# Single substitutions in a minibinder against a Pedobacter DUF5004 protein

The target was a DUF5004 domain-containing protein from Pedobacter.

Target sequence: MKKLKYIIFLLVVLSAAACKKDQLKDIGEPRKVVNAMKGNWTLNSVIQVDEYAKDKLFPFTAVDLTGLYPYRETKLTLNTTEDNKPATFNISFGNSPKFLKTTQGNWTVDNYDTPQTMTLTNGTTTDQISLGKYGLLDQGELLLSVKKYQVGSDGKKTLVLSNNYYFKKAN

Starting binder: GKKVLVRVFVPIEDNEYKVKEVTLSEGESKIVESEGVKLKLTFKDDKLKVKDLKTGLKAEHPVGFLYPFSEDVYVSSEILDN

Predicted complex (target, then binder):
């Protein structure tokens, strides 16, 4: 008789644990990554990556372009709403190459929780940019990656190059 | 001796490229000019030397790699089995 009480009690405990597992569904912070992207950024380095070699498992060549132009004159501002939605942006290049078509307007992301791409828009003109790893944002680094494609004779596009623009948080 | 196939990727639109191909024998140089880009390519000792004749920018890379040369231009090479 006492053993039956313990068996029933154990089953109740196990059932509660199973219910807790279902109750622990993801409760992430709203737009944490978007909020981390907010701010004033200065372009610090530009690395060009050979994506063809990377995809073929050959040794790839990364080339540091930072010294070719005054890239550190490039300044980016990303603004958000009070509830951490993307809002306006501004970018100025100084005397460095203008690697984007837009210089002001609005920015959007493909996903507020796990953004992988950012779109800059000014009227009908857009720039589409790939985003880097989120862990670097906590260290004050923002990676904007511009992907480049070879167009074959059949019209097929193949990723061959990425220009990686590493921004650091401005004071 | 060895021959190398060189591909010069020249921009035609935003983030899209036209490819110019040349073959170089050992010690040979050729000039590729397309879409406002002008490069001198030299193959010697399993290396490809690239010089931008408008800017003077130079690079040297072992053959067999896709080599990013500049902001908008890059060069690849491969050894031909001949």
């Amino acid at each position: 008789m006492k053993k039956l009480k313990y068996i029933i009690f154990l089953l109740v405990v196990l059932s509660a644990a199973a219910c807790k597992k279902d109750q622990l569904k993801d409760i992430g912070e709203p737009r944490k990554v978007v909020n981390a992207m907010k701010g004033n950024w200065t372009l610090n380095s530009v690395i060009q990556v050979d994506e063809y070699a990377k995809d073929k498992l050959f040794p790839f060549t990364a080339v540091d372009l930072t010294g070719l132009y005054p890239y550190r004159e490039t300044k980016l501002t990303l603004n958000t709403t009070e509830d951490n939605k993307p809002a306006t942006f501004n970018i100025s290049f100084g005397n460095s190459p203008k690697f984007l078509k837009t210089t002001q307007g609005n920015w959007t992301v493909d996903n507020y929780d796990t953004p992988q791409t950012m779109t800059l828009t000014n009227g009908t003109t857009t720039d589409q940019i790939s985003l880097g790893k989120y862990g670097l944002l906590d260290q004050g680094e923002l990676l904007l990656s511009v992907k480049k494609y070879q167009v074959g004779s059949d019209g097929k596009k193949t990723l061959v190059l990425s220009n990686n623009y590493y921004f650091k948080k401005a004071n | 001796g060895k021959k190398v196939l060189v591909r010069v990727f020249v921009p035609i639109e935003d983030n899209e490229y036209k490819v110019k191909e040349v073959t170089l024998s050992e010690g040979e140089s050729k000039i590729v000019e397309s879409e406002g880009v002008k490069l001198k390519l030299t193959f010697k000792d399993d290396k490809l030397k690239v010089k931008d004749l408008k800017t003077g920018l130079k690079a040297e890379h072992p053959v067999g790699f896709l080599y990013p040369f500049s902001e908008d231009v890059y060069v690849s090479s491969e050894i031909l089995d001949n």

All structures and binding outcomes here were computed, not measured.

1. The first mutant carried Asp14→Glu, in a binder loop where the aspartate formed a salt bridge with target Lys101. Predicted binding was about the same, and the starting design remained the current lead. Glu14 still touched Lys101 but lost the bridge, and the pose shifted. New contacts may have compensated: binder Tyr17 hydrogen-bonded to target Lys148, while binder Leu66 and Glu78 met target Gln48 and Phe58, respectively.

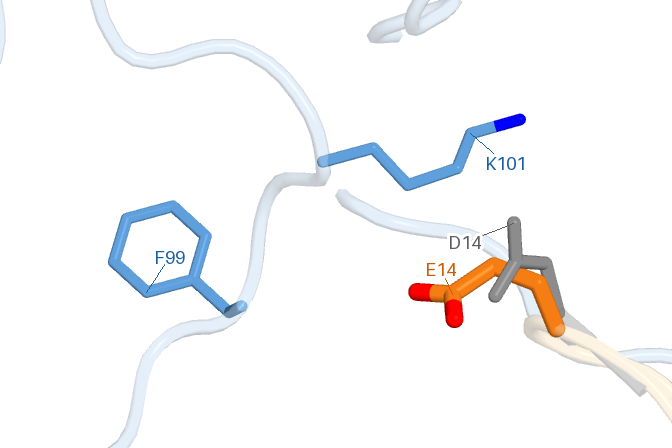
Asp14→Glu beside target Phe99 and Lys101, with the old side chain in gray, the new one in orange and target residues in blue. Dashes in these pictures mark polar contacts in a single prediction; the discussion ignores those that don't recur across predictions.

2. Glu71→Gln removed the charge from a binder loop residue that only grazed target Tyr69. Predicted binding hardly changed, and the substitution was set aside. Gln71 brushed target Lys98 instead, suggesting that neither side chain contributed much in this pose.

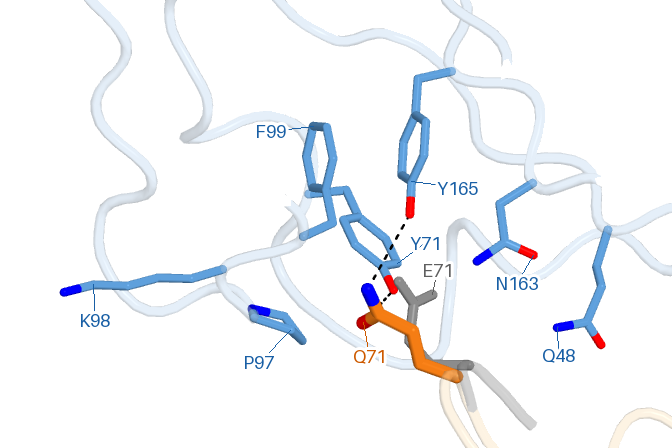
Glu71→Gln with nearby target residues including Pro97, Lys98 and Phe99.

3. Tyr17→Trp enlarged a residue in the binder's second strand that lay against target Lys148 and made backbone hydrogen bonds with target Tyr149 and Val151. The mutant was predicted to bind more weakly and could not be placed reliably on the target. The bulkier ring may have been hard to fit where the two backbones paired.

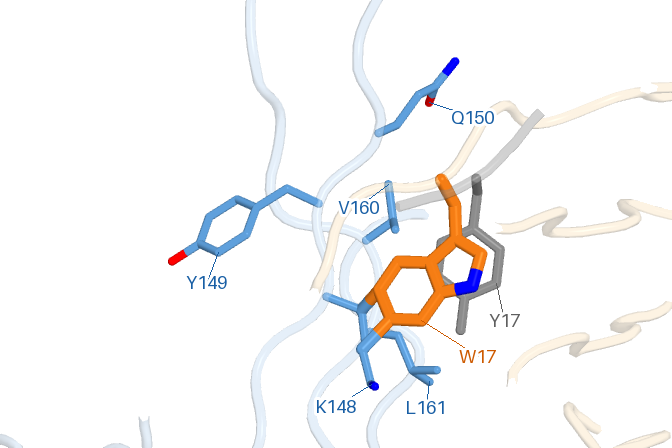
Tyr17→Trp beside target Lys148, Tyr149, Gln150, Val160 and Leu161.

4. In the binder's first strand, Phe9→Gln replaced a ring that made only glancing contact with target Gln150. Binding was predicted to be weaker, and no dependable pose emerged. So light a contact did not explain the loss, though the ring may have supported the binder's own fold.

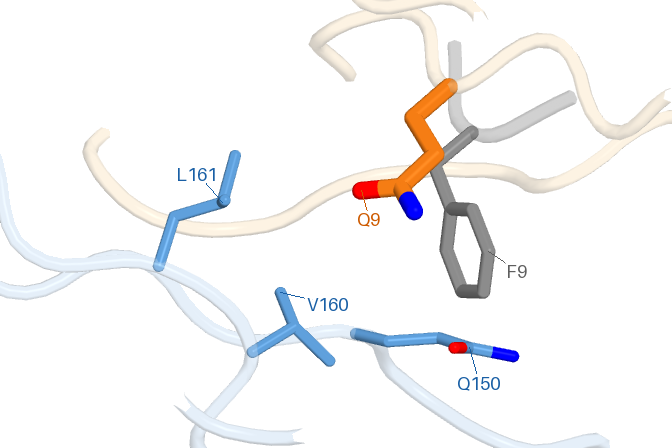
Phe9→Gln near target Gln150, Val160 and Leu161.

5. Glu71→Gly removed the binder side chain that skimmed target Tyr69. The mutant was predicted to bind about as well as the current lead and was not kept. Gly71 had no consistent partner, but the pose moved, and binder Tyr17, Leu66 and Tyr67 gained contacts with target Lys148, Gln48 and Leu68, respectively. The glutamate appeared dispensable.

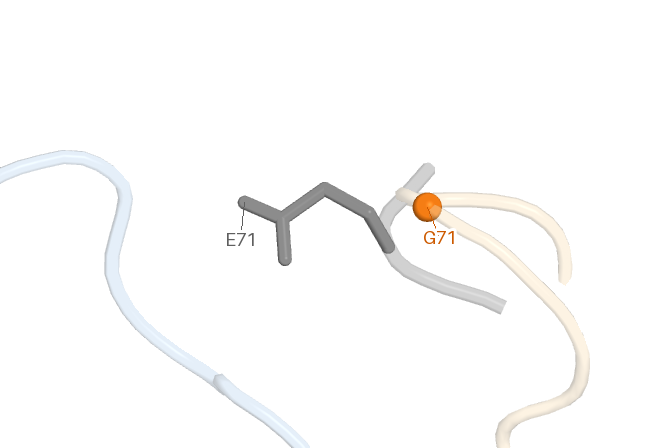
Glu71→Gly, with the old binder laid onto the new pose and no target residue close enough to draw.

6. Glu16→Pro altered a second-strand binder residue that rested on target Val151 and Lys157 and formed a salt bridge with the lysine. This mutant was predicted to bind more weakly, with no trustworthy placement. Proline removed the charge and, lacking a backbone NH, probably also distorted the strand next to its pairing with the target.

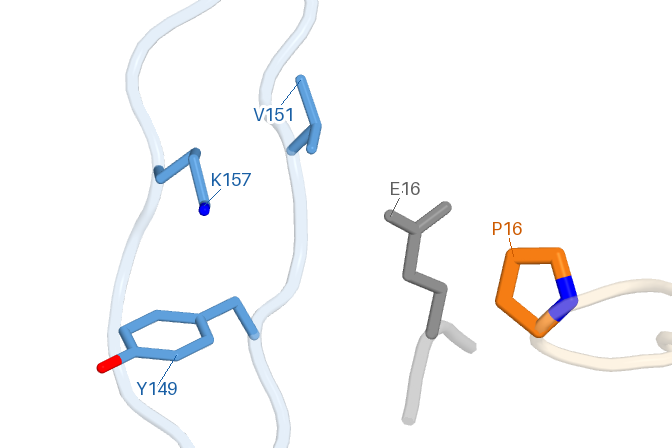
Glu16→Pro beside target Tyr149, Val151 and Lys157.

7. Further along that binder strand, Val19→Ala trimmed a side chain that sat against target Gln150. The mutant was predicted to bind far more tightly and became the current lead. Ala19 kept the contact, binder Tyr17 hydrogen-bonded to target Lys148, and binder Leu66 settled against target Gln48 and hydrogen-bonded to it through the backbone. The smaller side chain may have let the binder seat more snugly. Some of these contacts had also appeared in neutral mutants, however, so they were unlikely to be the whole explanation.

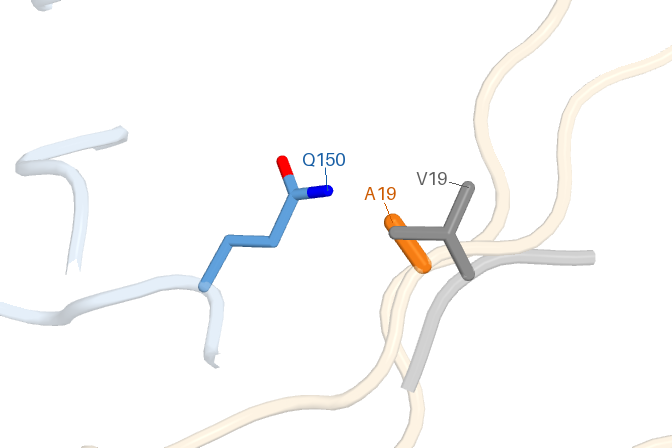
Val19→Ala next to target Gln150.

8. On the new lead, Tyr17→Glu replaced the binder ring that both lay against and hydrogen-bonded to target Lys148, at a position whose backbone paired with target Tyr149 and Val151. Predicted binding was far weaker, and the pose became uncertain. An opposite charge near the lysine was apparently no substitute for the ring. Together with the tryptophan result, this suggested a need for tyrosine's particular size and shape.

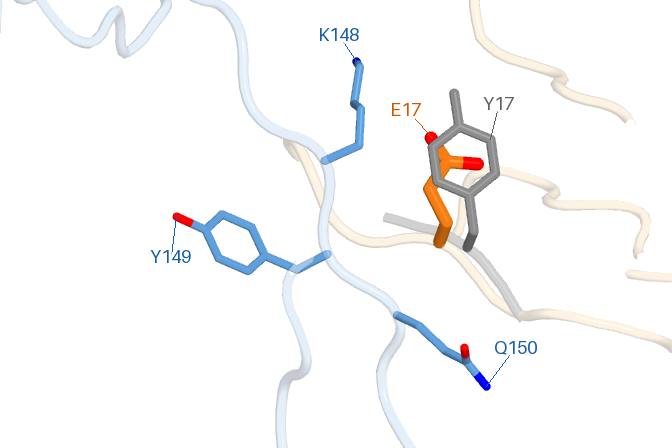
Tyr17→Glu beside target Lys148, Tyr149 and Gln150.

9. Phe65→Gly took away a ring in the binder's seventh strand that leaned on target Phe60. The mutant was predicted to bind more weakly. Gly65 only brushed target Asp50 and Thr61, and binder Leu66 lost its backbone hydrogen bond to target Gln48. The likely costs were the missing aromatic contact and a more flexible strand.

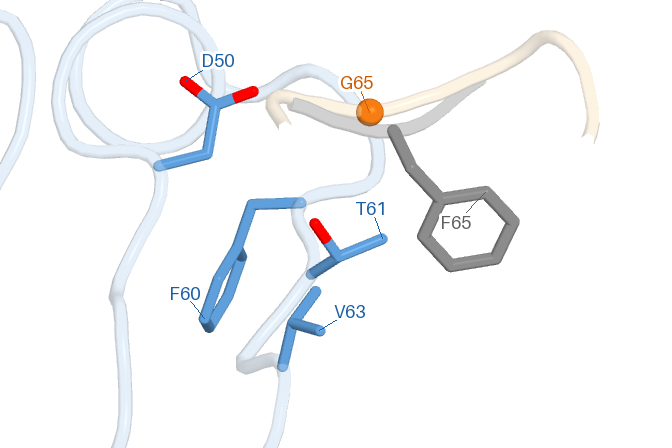
Phe65→Gly among target Asp50, Phe60, Thr61 and Val63.

10. Asn15→Met changed a binder loop residue that touched and hydrogen-bonded to target Lys148, while its backbone bonded to that of target Tyr149. Much weaker binding was predicted, and no reliable complex was obtained. Methionine is longer and lacks the polar amide, so it may have fitted poorly at the entrance to the paired strand.

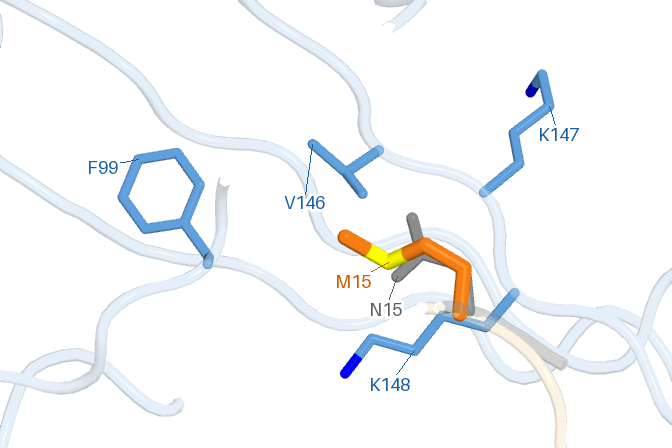
Asn15→Met near target Phe99, Val146, Lys147 and Lys148.

11. Pro68→Gly swapped out a seventh-strand binder residue that nestled against target Leu65. The result was predicted to bind more weakly. Gly68 held no lasting contact, and a new one between binder Phe65 and target Val63 did not make up the difference. Proline probably supplied both a nonpolar surface and backbone rigidity.

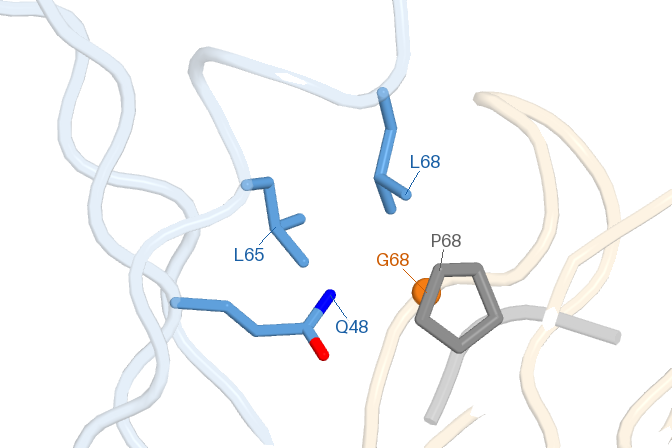
Pro68→Gly near target Gln48, Leu65 and Leu68.

12. In the binder's eighth strand, Tyr74→Leu replaced a residue that touched target Gln48, Lys148 and Leu161 and hydrogen-bonded to target Asn163. Binding was predicted to weaken. Leu74 retained only Leu161, binder Leu66 lost its backbone bond to target Gln48, and binder Glu71 left target Pro97. A purely nonpolar side chain seemed a poor match for these largely polar surroundings.

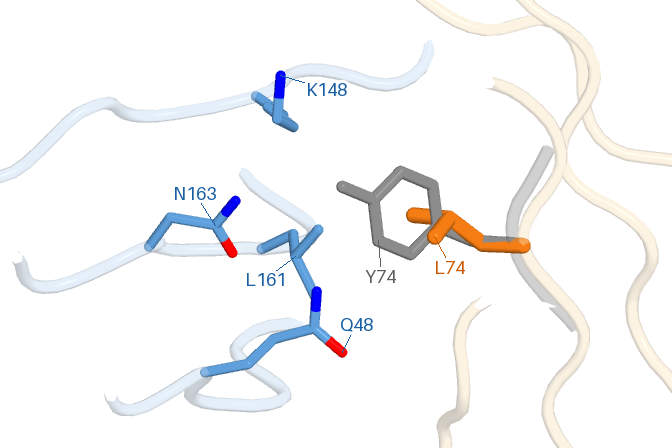
Tyr74→Leu among target Gln48, Lys148, Leu161 and Asn163.

13. Glu71→Gln was tried again, now in the binder carrying Ala19, where the glutamate rested on target Pro97. This time the mutant was predicted to bind more tightly, and it became the current lead. Gln71 kept the same partner, so the contacts did not explain the gain. A neutral amide may be easier to bury against proline than a charge, which would have mattered little in the earlier pose, where this position was scarcely engaged.

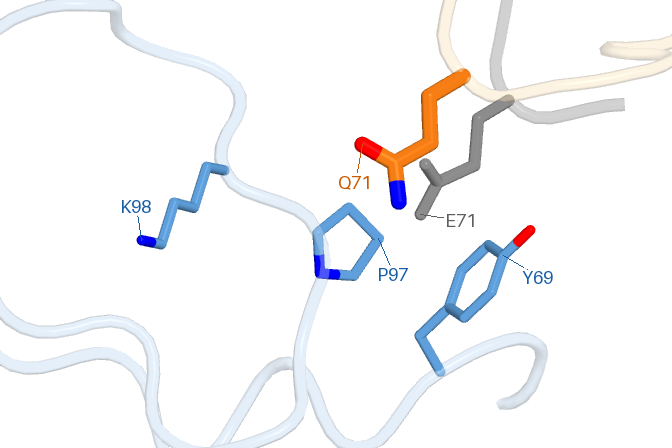
Glu71→Gln beside target Tyr69, Pro97 and Lys98.

14. Glu16→Trp put a large ring where the binder's glutamate touched target Val151 and formed its salt bridge with target Lys157. The mutant was predicted to bind far more weakly and had no convincing pose. Like proline, tryptophan gave up the charge pairing, which suggested that the acid mattered, although crowding may have added to the loss.

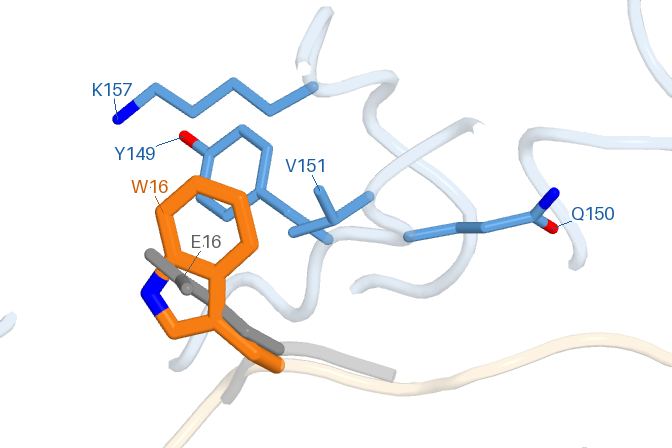
Glu16→Trp beside target Tyr149, Gln150, Val151 and Lys157.

15. Tyr74→Gln replaced the binder tyrosine that, in the current lead, touched target Lys148 and Leu161 and hydrogen-bonded to target Asn163. Tighter binding was predicted, and the substitution was kept. Gln74 stayed against Leu161 and hydrogen-bonded to target Gln48, while binder Tyr17 also reached Leu161. The gain came even though binder Asn15 and Tyr17 lost their hydrogen bonds to target Lys148 and binder Glu16 no longer lay closely against target Lys157. Considered alongside leucine, glutamine suggested that hydrogen bonding mattered more here than a ring.

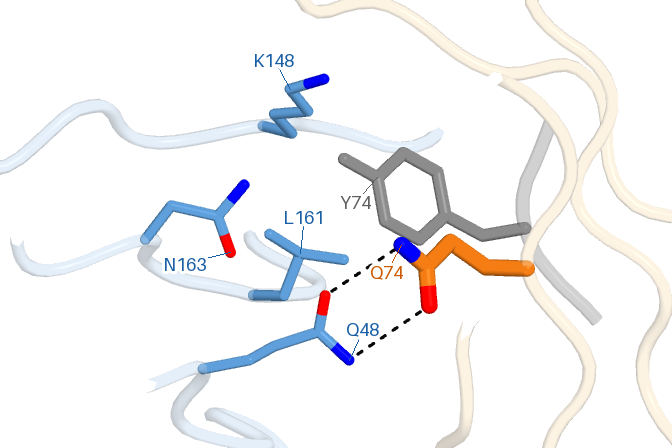
Tyr74→Gln among target Gln48, Lys148, Leu161 and Asn163.

The best design overall combined Val19→Ala, Glu71→Gln and Tyr74→Gln. It had a confidently modelled interface and was predicted to bind far more tightly than the starting binder.

Final binder: GKKVLVRVFVPIEDNEYKAKEVTLSEGESKIVESEGVKLKLTFKDDKLKVKDLKTGLKAEHPVGFLYPFSQDVQVSSEILDN

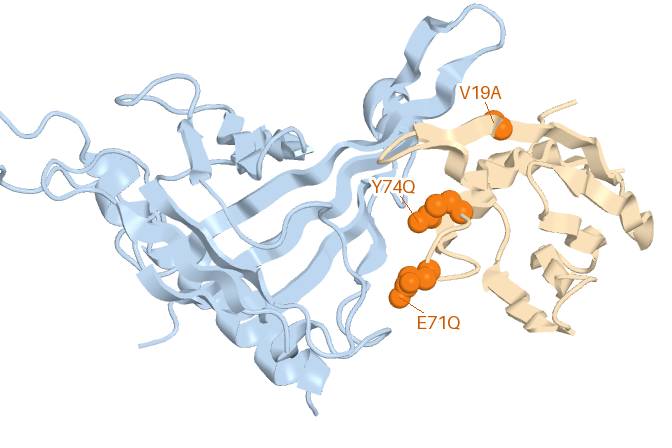
The whole final complex, with the target in pale blue, the binder in pale orange and the side chains that differ from the start as orange spheres.

For this target, the predictions favored a binder whose backbone paired with target Tyr149 and Val151. That stretch did best with binder Asn15 and Tyr17 against target Lys148, acidic Glu16 facing target Lys157, and a small side chain at binder position 19 opposite target Gln150. Nearby, binder Asp14 bridged to target Lys101, though glutamate was tolerated, and binder Phe9 met target Val160 in the final model.

Across the rest of the interface, the predictions favored nonpolar contacts, with binder Phe65 on target Phe60 and binder Pro68 on target Leu65. They also favored neutral amides at binder position 71, against target Tyr69 and Pro97, and at position 74, between target Gln48 and Leu161. The binder substitutions to avoid were glutamine at 9, methionine at 15, proline or tryptophan at 16, tryptophan or glutamate at 17, glycine at 65 or 68, and leucine at 74.